The target is the bacterial small ribosomal subunit protein bS20: MPNNKQAKKRVRQNEKRAAENKVTRTSMRTAMKKVLKAETAEEAEKALPMAMKRIDKAAKKNIIHDNTAARYKSRMSRTAAAK

The starting binder is a 126-residue nanobody: EVQLVESGGGVVQPGGSLRLSCAASGFPIRDYSMHWVRQAPGKGPEWVSSIFYVSGLKLYADSVKGRFTISRDNSKNTLYLQMNSLRPEDTALYYCARTVLGQGDLDSDNFLDLYSSQGTLVTVSS

Computed backbone of the complex, before any changes:
């Protein structure tokens, strides 16, 4: 019979990680939306550093792959440059 | 006529340094965000760095952060990329690019502006 104490610890740890990952993913998407929705170059450039930081954090936590993070950062840069 | 001409590439050993130049003509670089993009043999283009015209904000891909520095000299109308601590994986053809204002293609794989040139080759090998 598996150790119920170890199983309960793993469940609690998984739930904590899932909640933290959701916050990280949501924060990334929110920061990216500010860049995408910016109406001027100045507004977009002000939003860029946070978007880049949040994308990097999501990649570091393995919420998104490194290739996805590179594509997102390229998209953020090009979007802001086009405003 | 709008032109971008890259120079400064060459063959260097790992750990070496190079400074790339991008001479712009036909427009003042102070008014545009400028980019460096590279393409390794057999691979797609990879964004390297940007400098933004409003704030002068500089951004870097994770793979080059801390080793590469983008800059510009508005009086010479020239964009630069200082590359230090070079690695074999930095081997690529490097292009500078200007972004077309007011036009965003968020799904495009094209990192280059309308007026990209032939690029400058950087080879990092022993």
């Amino acid at each position: 019979m598996p150790n119920n104490k170890q199983a309960k610890k793993r469940v609690r740890q998984n739930e904590k990680r899932a909640a933290e990952n959701k916050v990280t993913r949501t924060s990334m998407r929110t920061a990216m939306k500010k860049v995408l929705k910016a109406e001027t170059a100045e507004e977009a450039e002000k939003a860029l550093p946070m978007a880049m930081k949040r994308i990097d954090k999501a990649a570091k936590k393995n919420i998104i792959h490194d290739n996805t993070a590179a594509r997102y950062k390229s998209r953020m840069s090009r979007t802001a440059a086009a405003k | 006529e709008v032109q971008l001409v890259e120079s400064g590439g060459g063959v260097v050993q790992p750990g070496g340094s190079l400074r790339l130049s991008c001479a712009a003509s036909g427009f003042p670089i102070r008014d545009y965000s400028m980019h460096w993009v590279r393409q390794a043999p057999g691979k797609g283009p990879e964004w390297v760095s940007s400098i933004f015209y409003v704030s002068g904000l500089k951004l870097y891909a994770d793979s080059v952060k801390g080793r590469f520095t983008i800059s510009r000299d508005n009086s010479k109308n020239t964009l630069y990329l200082q590359m230090n601590s070079l690695r074999p994986e930095d081997t690529a053809l490097y292009y500078c690019a200007r972004t077309v204002l007011g036009q965003g293609d968020l799904d495009s794989d094209n990192f280059l502006d309308l007026y990209s040139s032939q690029g400058t080759l950087v080879t990092v090998s022993s």

The site is a mostly helical surface. In the starting model, the binder's CDR2 region covers target Ala41, Glu45, Leu48, Pro49 and Met52, while CDR3 reaches target Arg78 to Ala82, near the C-terminus. Residues are numbered sequentially along each chain, not by an antibody scheme. However plausible they look, all structures and binding effects here are computed rather than measured. Each variant is compared with its parent, the best design up to that point.

## Ser50Gly

Ser50Gly is predicted to weaken binding. At the start of CDR2, the serine hydrogen-bonds to target Ser77. Glycine has no hydroxyl to offer, which may explain why the variant cannot be placed reliably on the target.

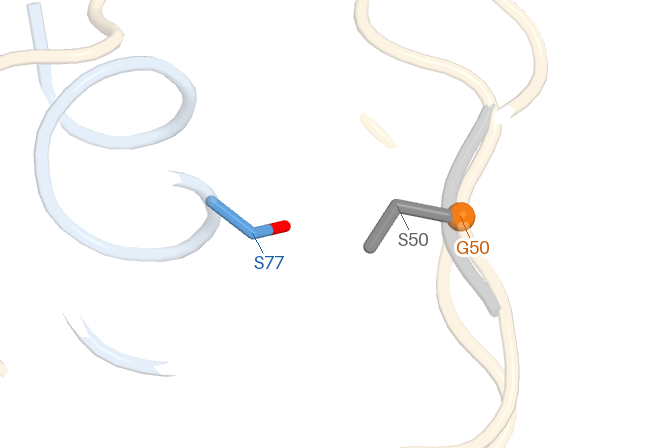
Ser50Gly is overlaid on the parent's pose near target Ser77, with the old side chain gray, the new one orange and target residues blue. Here and below, any dashes link polar atoms that lie close in one sampled model; the text counts only contacts that most of the models share.

## Leu106Gly

Leu106Gly is a better predicted binder and becomes the parent. The CDR3 leucine rests against target Thr79, whereas glycine only grazes target Arg75 and Thr79. Reduced contact does not explain the gain; perhaps glycine lets the loop relax.

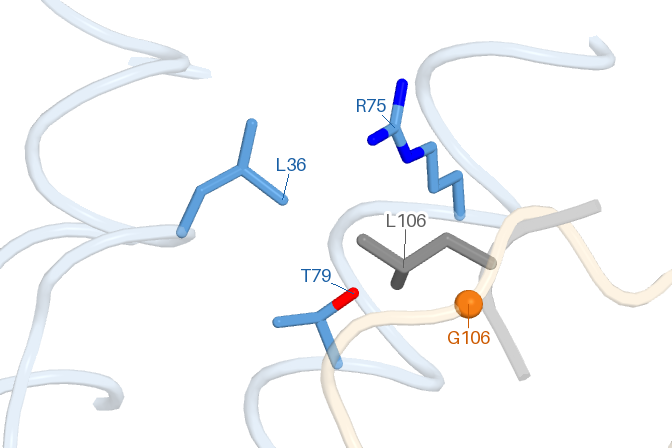
Leu106Gly is shown with target Leu36, Arg75 and Thr79.

## Asp113Phe

With Asp113Phe, predicted affinity falls. This late CDR3 aspartate hardly reaches target Arg78, while phenylalanine lies against it. The added packing may not repay the loss of a negative charge near the arginine.

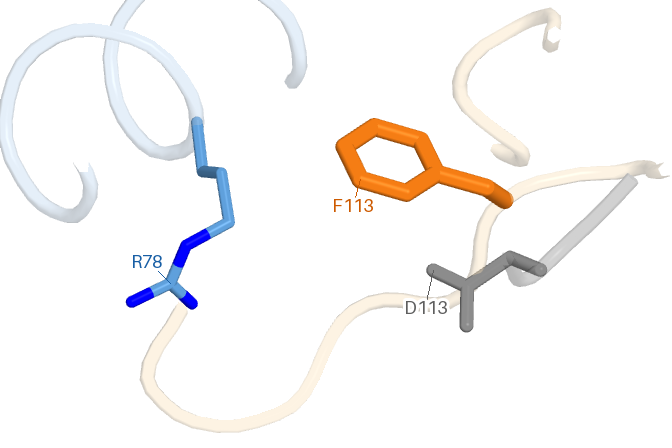
Asp113Phe is shown beside target Arg78.

## Phe52Trp

Phe52Trp is a far poorer predicted binder. The CDR2 phenylalanine nestles among target Glu45, Leu48, Ser77, Ala80 and Ala81, bridging two helical segments. Tryptophan yields no dependable complex, suggesting that its larger ring does not fit.

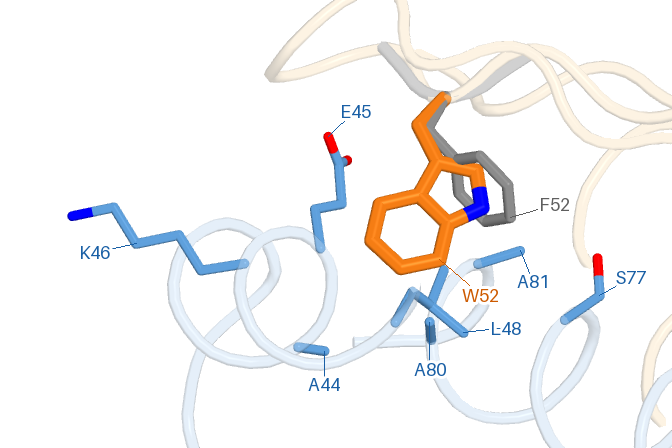
Phe52Trp is overlaid on the parent's pose among target Glu45, Leu48, Ser77 and Ala81.

## Phe52Arg + Val100Leu + Gly104Ala

Predicted affinity falls sharply with Phe52Arg + Val100Leu + Gly104Ala. In the parent's CDR3, Val100 skims target Ala82, and Gly104 skims target Thr79 and Ala82. The variant's placement is uncertain. Putting a charge where the phenyl ring packed is a plausible cause, but the three effects cannot be separated.

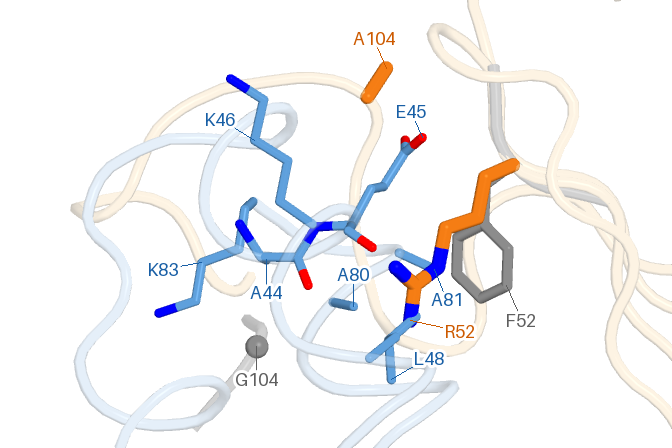
Phe52Arg and Gly104Ala are overlaid on the parent's pose near target Glu45, Leu48, Ala81 and Lys83.

## Thr99Trp

Thr99Trp is predicted to weaken binding greatly. At the base of CDR3, threonine fits against target Ala81 and Ala82. No convincing pose emerges with tryptophan, probably because such a close approach to the helix leaves little room.

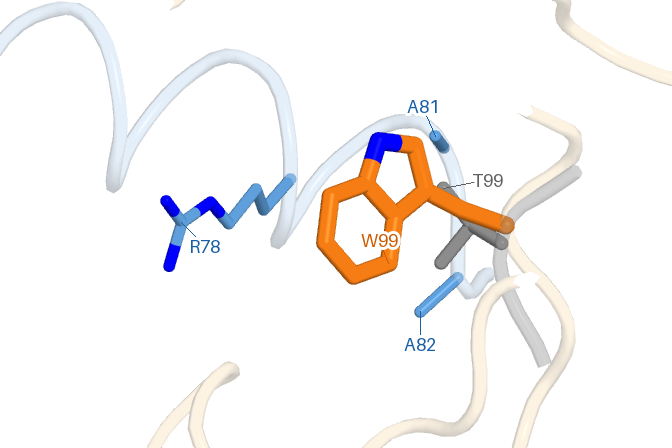
Thr99Trp is shown with target Arg78, Ala81 and Ala82.

## Ser33His

Ser33His makes a much poorer predicted binder. The small CDR1 serine sits against target Ala81, and the histidine variant has no well-defined position on the target. Crowding by the ring is a reasonable inference.

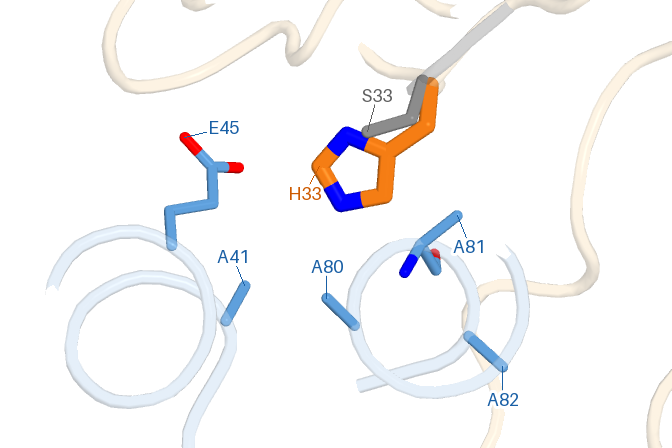
Ser33His is overlaid on the parent's pose near target Glu45, Ala81 and Ala82.

## Ser108Thr

Ser108Thr leaves predicted affinity about the same. The CDR3 serine has no consistent target contact in this parent. Threonine brushes target Arg78, and binder Trp47 gains contact with target Lys73, but these changes apparently add little. The parent keeps serine.

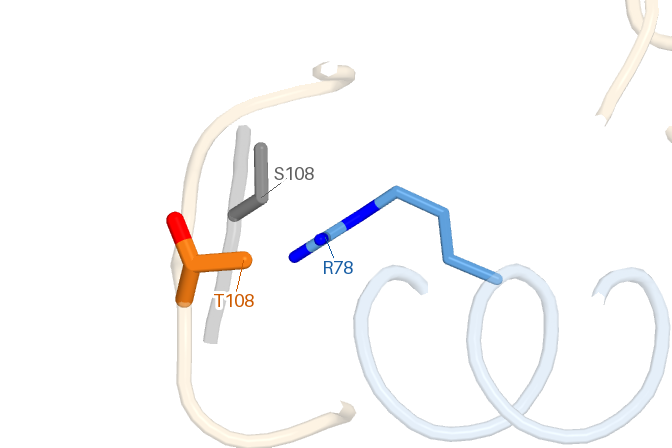
Ser108Thr is shown beside target Arg78.

## Ser55Gly + Leu57Ile + Val100Ile

Together, Ser55Gly + Leu57Ile + Val100Ile are predicted to weaken binding severely. Binder Ser55 hydrogen-bonds to target Glu45 through both backbone and side chain, binder Leu57 covers target Leu48 and Pro49, and binder Val100 lightly touches target Ala82. The variant gives no trustworthy complex. Losing the hydroxyl or changing the branching at 57 could disturb CDR2, though neither is tested alone.

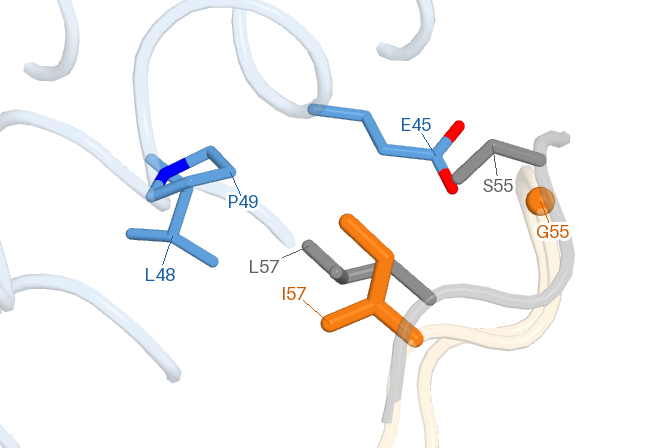
Leu57Ile and Ser55Gly are shown with target Glu45, Leu48 and Pro49.

## Tyr53Ala + Ser55Thr + Asp107Ile

Tyr53Ala + Ser55Thr + Asp107Ile is a poorer predicted binder. The parent's Tyr53 leans on target Ala41 and its Ser55 bonds to target Glu45, while its Asp107, in CDR3, has no steady partner. The new contacts cannot be read with confidence. Removing the ring or adding a methyl beside the hydrogen bonds might contribute.

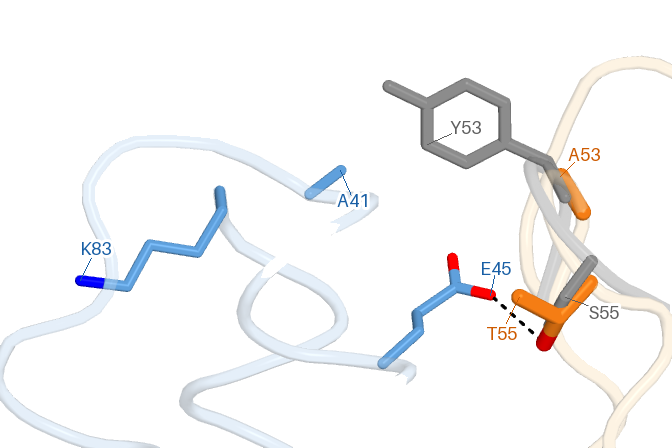
Ser55Thr and Tyr53Ala are shown with target Ala41, Glu45 and Lys83.

## Leu101Pro

Predicted affinity rises with Leu101Pro, which joins Leu106Gly in the parent. Leucine's packing against target Ala82 gives way to light contact with target Ala81, Ala82 and Lys83. Elsewhere, target Lys73 gains contact with binder Trp47 and is no longer close to the like-charged binder Lys65. Proline restricts the backbone, so it may favor a CDR3 shape that seats the nanobody better.

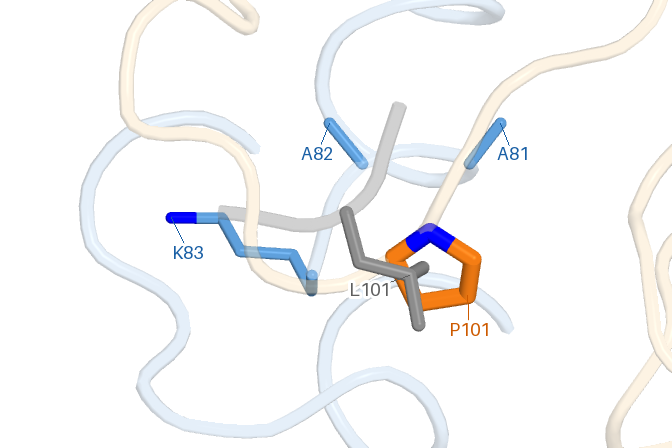
Leu101Pro is shown with target Ala81, Ala82 and Lys83.

## Ser108Trp

With Ser108Trp, predicted affinity falls steeply. In the current parent, the backbone of Ser108 hydrogen-bonds to target Arg78. Tryptophan lies against that arginine but loses the bond. Since threonine is tolerated in the earlier parent, the likely problem is a much bulkier group displacing the loop.

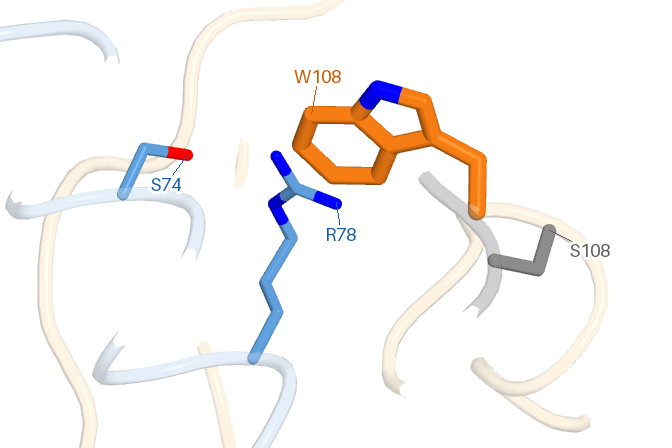
Ser108Trp is shown near target Ser74 and Arg78, with the parent overlaid on the variant's pose.

## Val100Glu + Asp107Thr + Asp109Ala

Val100Glu + Asp107Thr + Asp109Ala is predicted to strengthen binding, and all three CDR3 substitutions are carried forward. Binder Asp109 only skirts target Arg71, Ser74, Arg75 and Arg78, whereas alanine packs against Arg78 and bonds to it through the binder backbone. The other two remain peripheral: Glu100 grazes target Ala81 as well as Ala82, and Thr107 trades faint contact with target Arg75 and Thr79 for Leu36.

New hydrogen bonds also reach the target's terminal backbone, from binder Tyr53 and Gly102 to Lys83 and from binder Gln103 to Ala82. The loop seems to settle more closely, though no single substitution can take the credit.

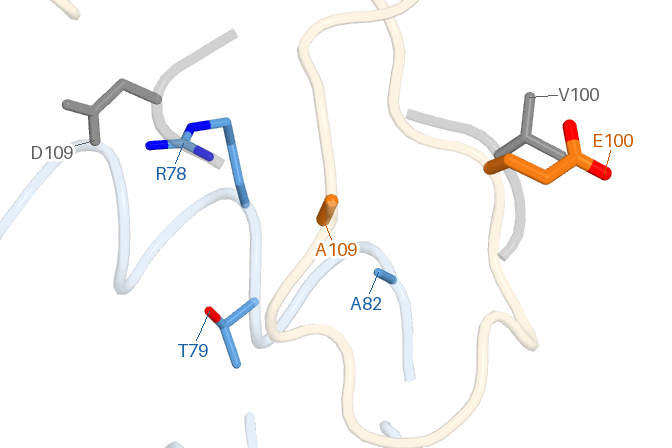
Asp109Ala and Val100Glu are shown near target Arg78, Thr79 and Ala82, with the parent overlaid on the variant's pose.

## Phe52Lys + Pro101Arg + Gly106Tyr

Phe52Lys + Pro101Arg + Gly106Tyr is a far poorer predicted binder. It replaces the well-packed phenyl ring and two CDR3 residues that lightly touch the target's C-terminal end, and no reliable pose remains. Lost packing, altered loop shape and extra positive charge facing a basic target could all matter.

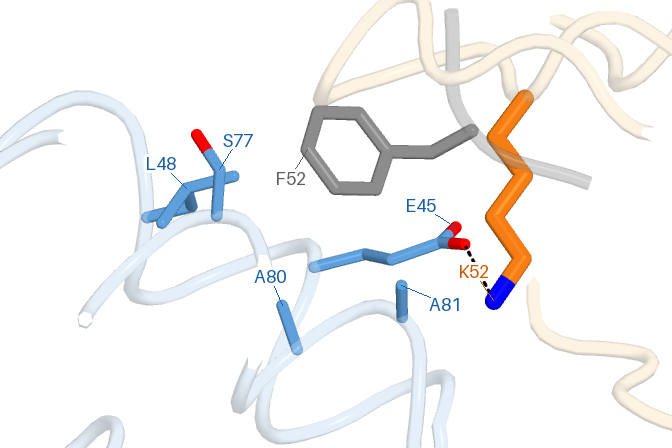
Phe52Lys is shown among target Glu45, Leu48, Ser77, Ala80 and Ala81.

## Leu59Arg

Leu59Arg is predicted to weaken binding drastically. At the end of CDR2, leucine covers the nonpolar patch of target Leu48, Pro49 and Met52. The variant's binding mode is unresolved, consistent with the cost of burying a charge there.

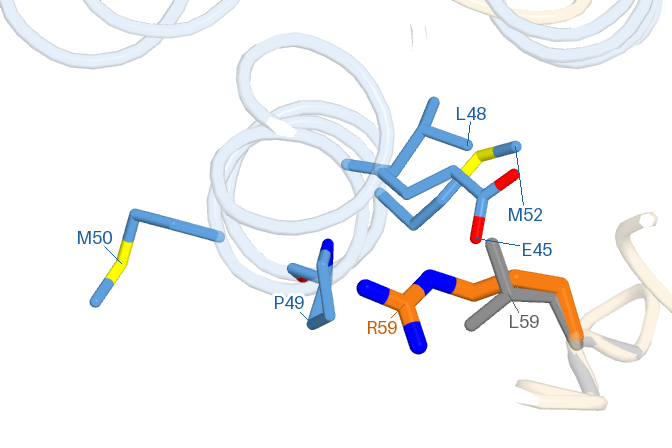
Leu59Arg is overlaid on the parent's pose near target Leu48, Pro49 and Met52.

## Phe111Tyr

Predicted affinity falls with Phe111Tyr. Either ring at this CDR3 position rests on target Arg78, and tyrosine adds a hydrogen bond to target Ser74. However, binder Leu57 loses contact with target Leu48, so accommodating the hydroxyl may cost packing elsewhere.

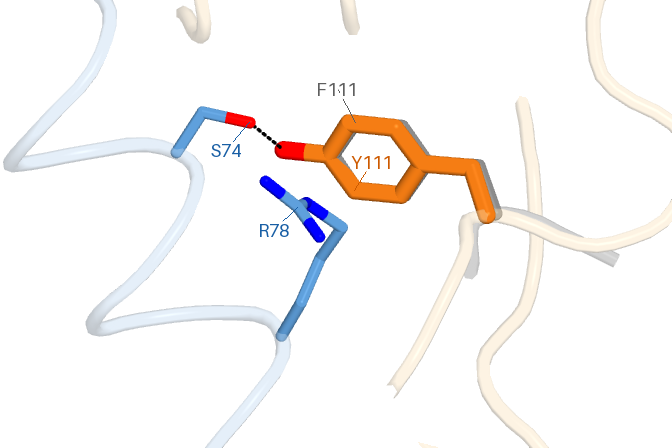
Phe111Tyr is shown with target Ser74 and Arg78.

## The final design

The best design carries Val100Glu + Leu101Pro + Leu106Gly + Asp107Thr + Asp109Ala. It is a far better predicted binder than the start, with a confidently modelled interface.

Its sequence is: EVQLVESGGGVVQPGGSLRLSCAASGFPIRDYSMHWVRQAPGKGPEWVSSIFYVSGLKLYADSVKGRFTISRDNSKNTLYLQMNSLRPEDTALYYCARTEPGQGDGTSANFLDLYSSQGTLVTVSS

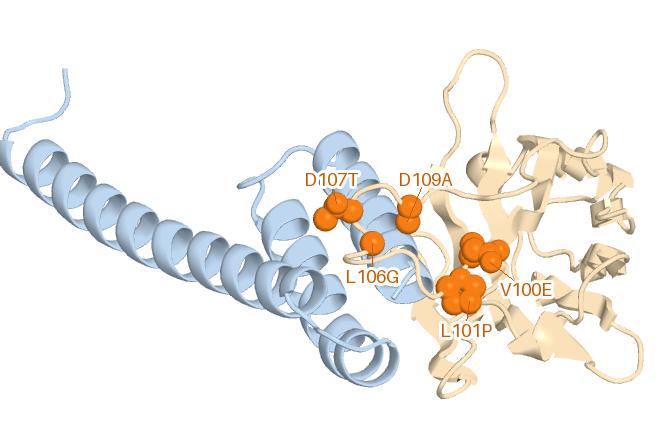
The final complex shows the target in pale blue and the binder in pale orange, with side chains that differ from the start as orange spheres.

## What this target wants

The predictions favor a snug nonpolar center, with binder Phe52 between target Leu48 and Ala81 and binder Leu57 and Leu59 over the patch around target Pro49. Small hydroxyl side chains flank it: binder Ser50 bonds to target Ser77, and binder Ser55 to target Glu45. Compact residues suit binder positions 33 and 99, against target Ala81, and phenylalanine is preferred to tyrosine at 111.

In CDR3, the models favor proline at 101, glycine at 106, and Glu100, Thr107 and Ala109 as a set, in a loop whose backbone bonds to target Arg78, Ala82 and Lys83. They argue against large rings at binder positions 33, 99 and 108, a bigger ring at 52, and positive charge in the nonpolar center, most clearly at 59.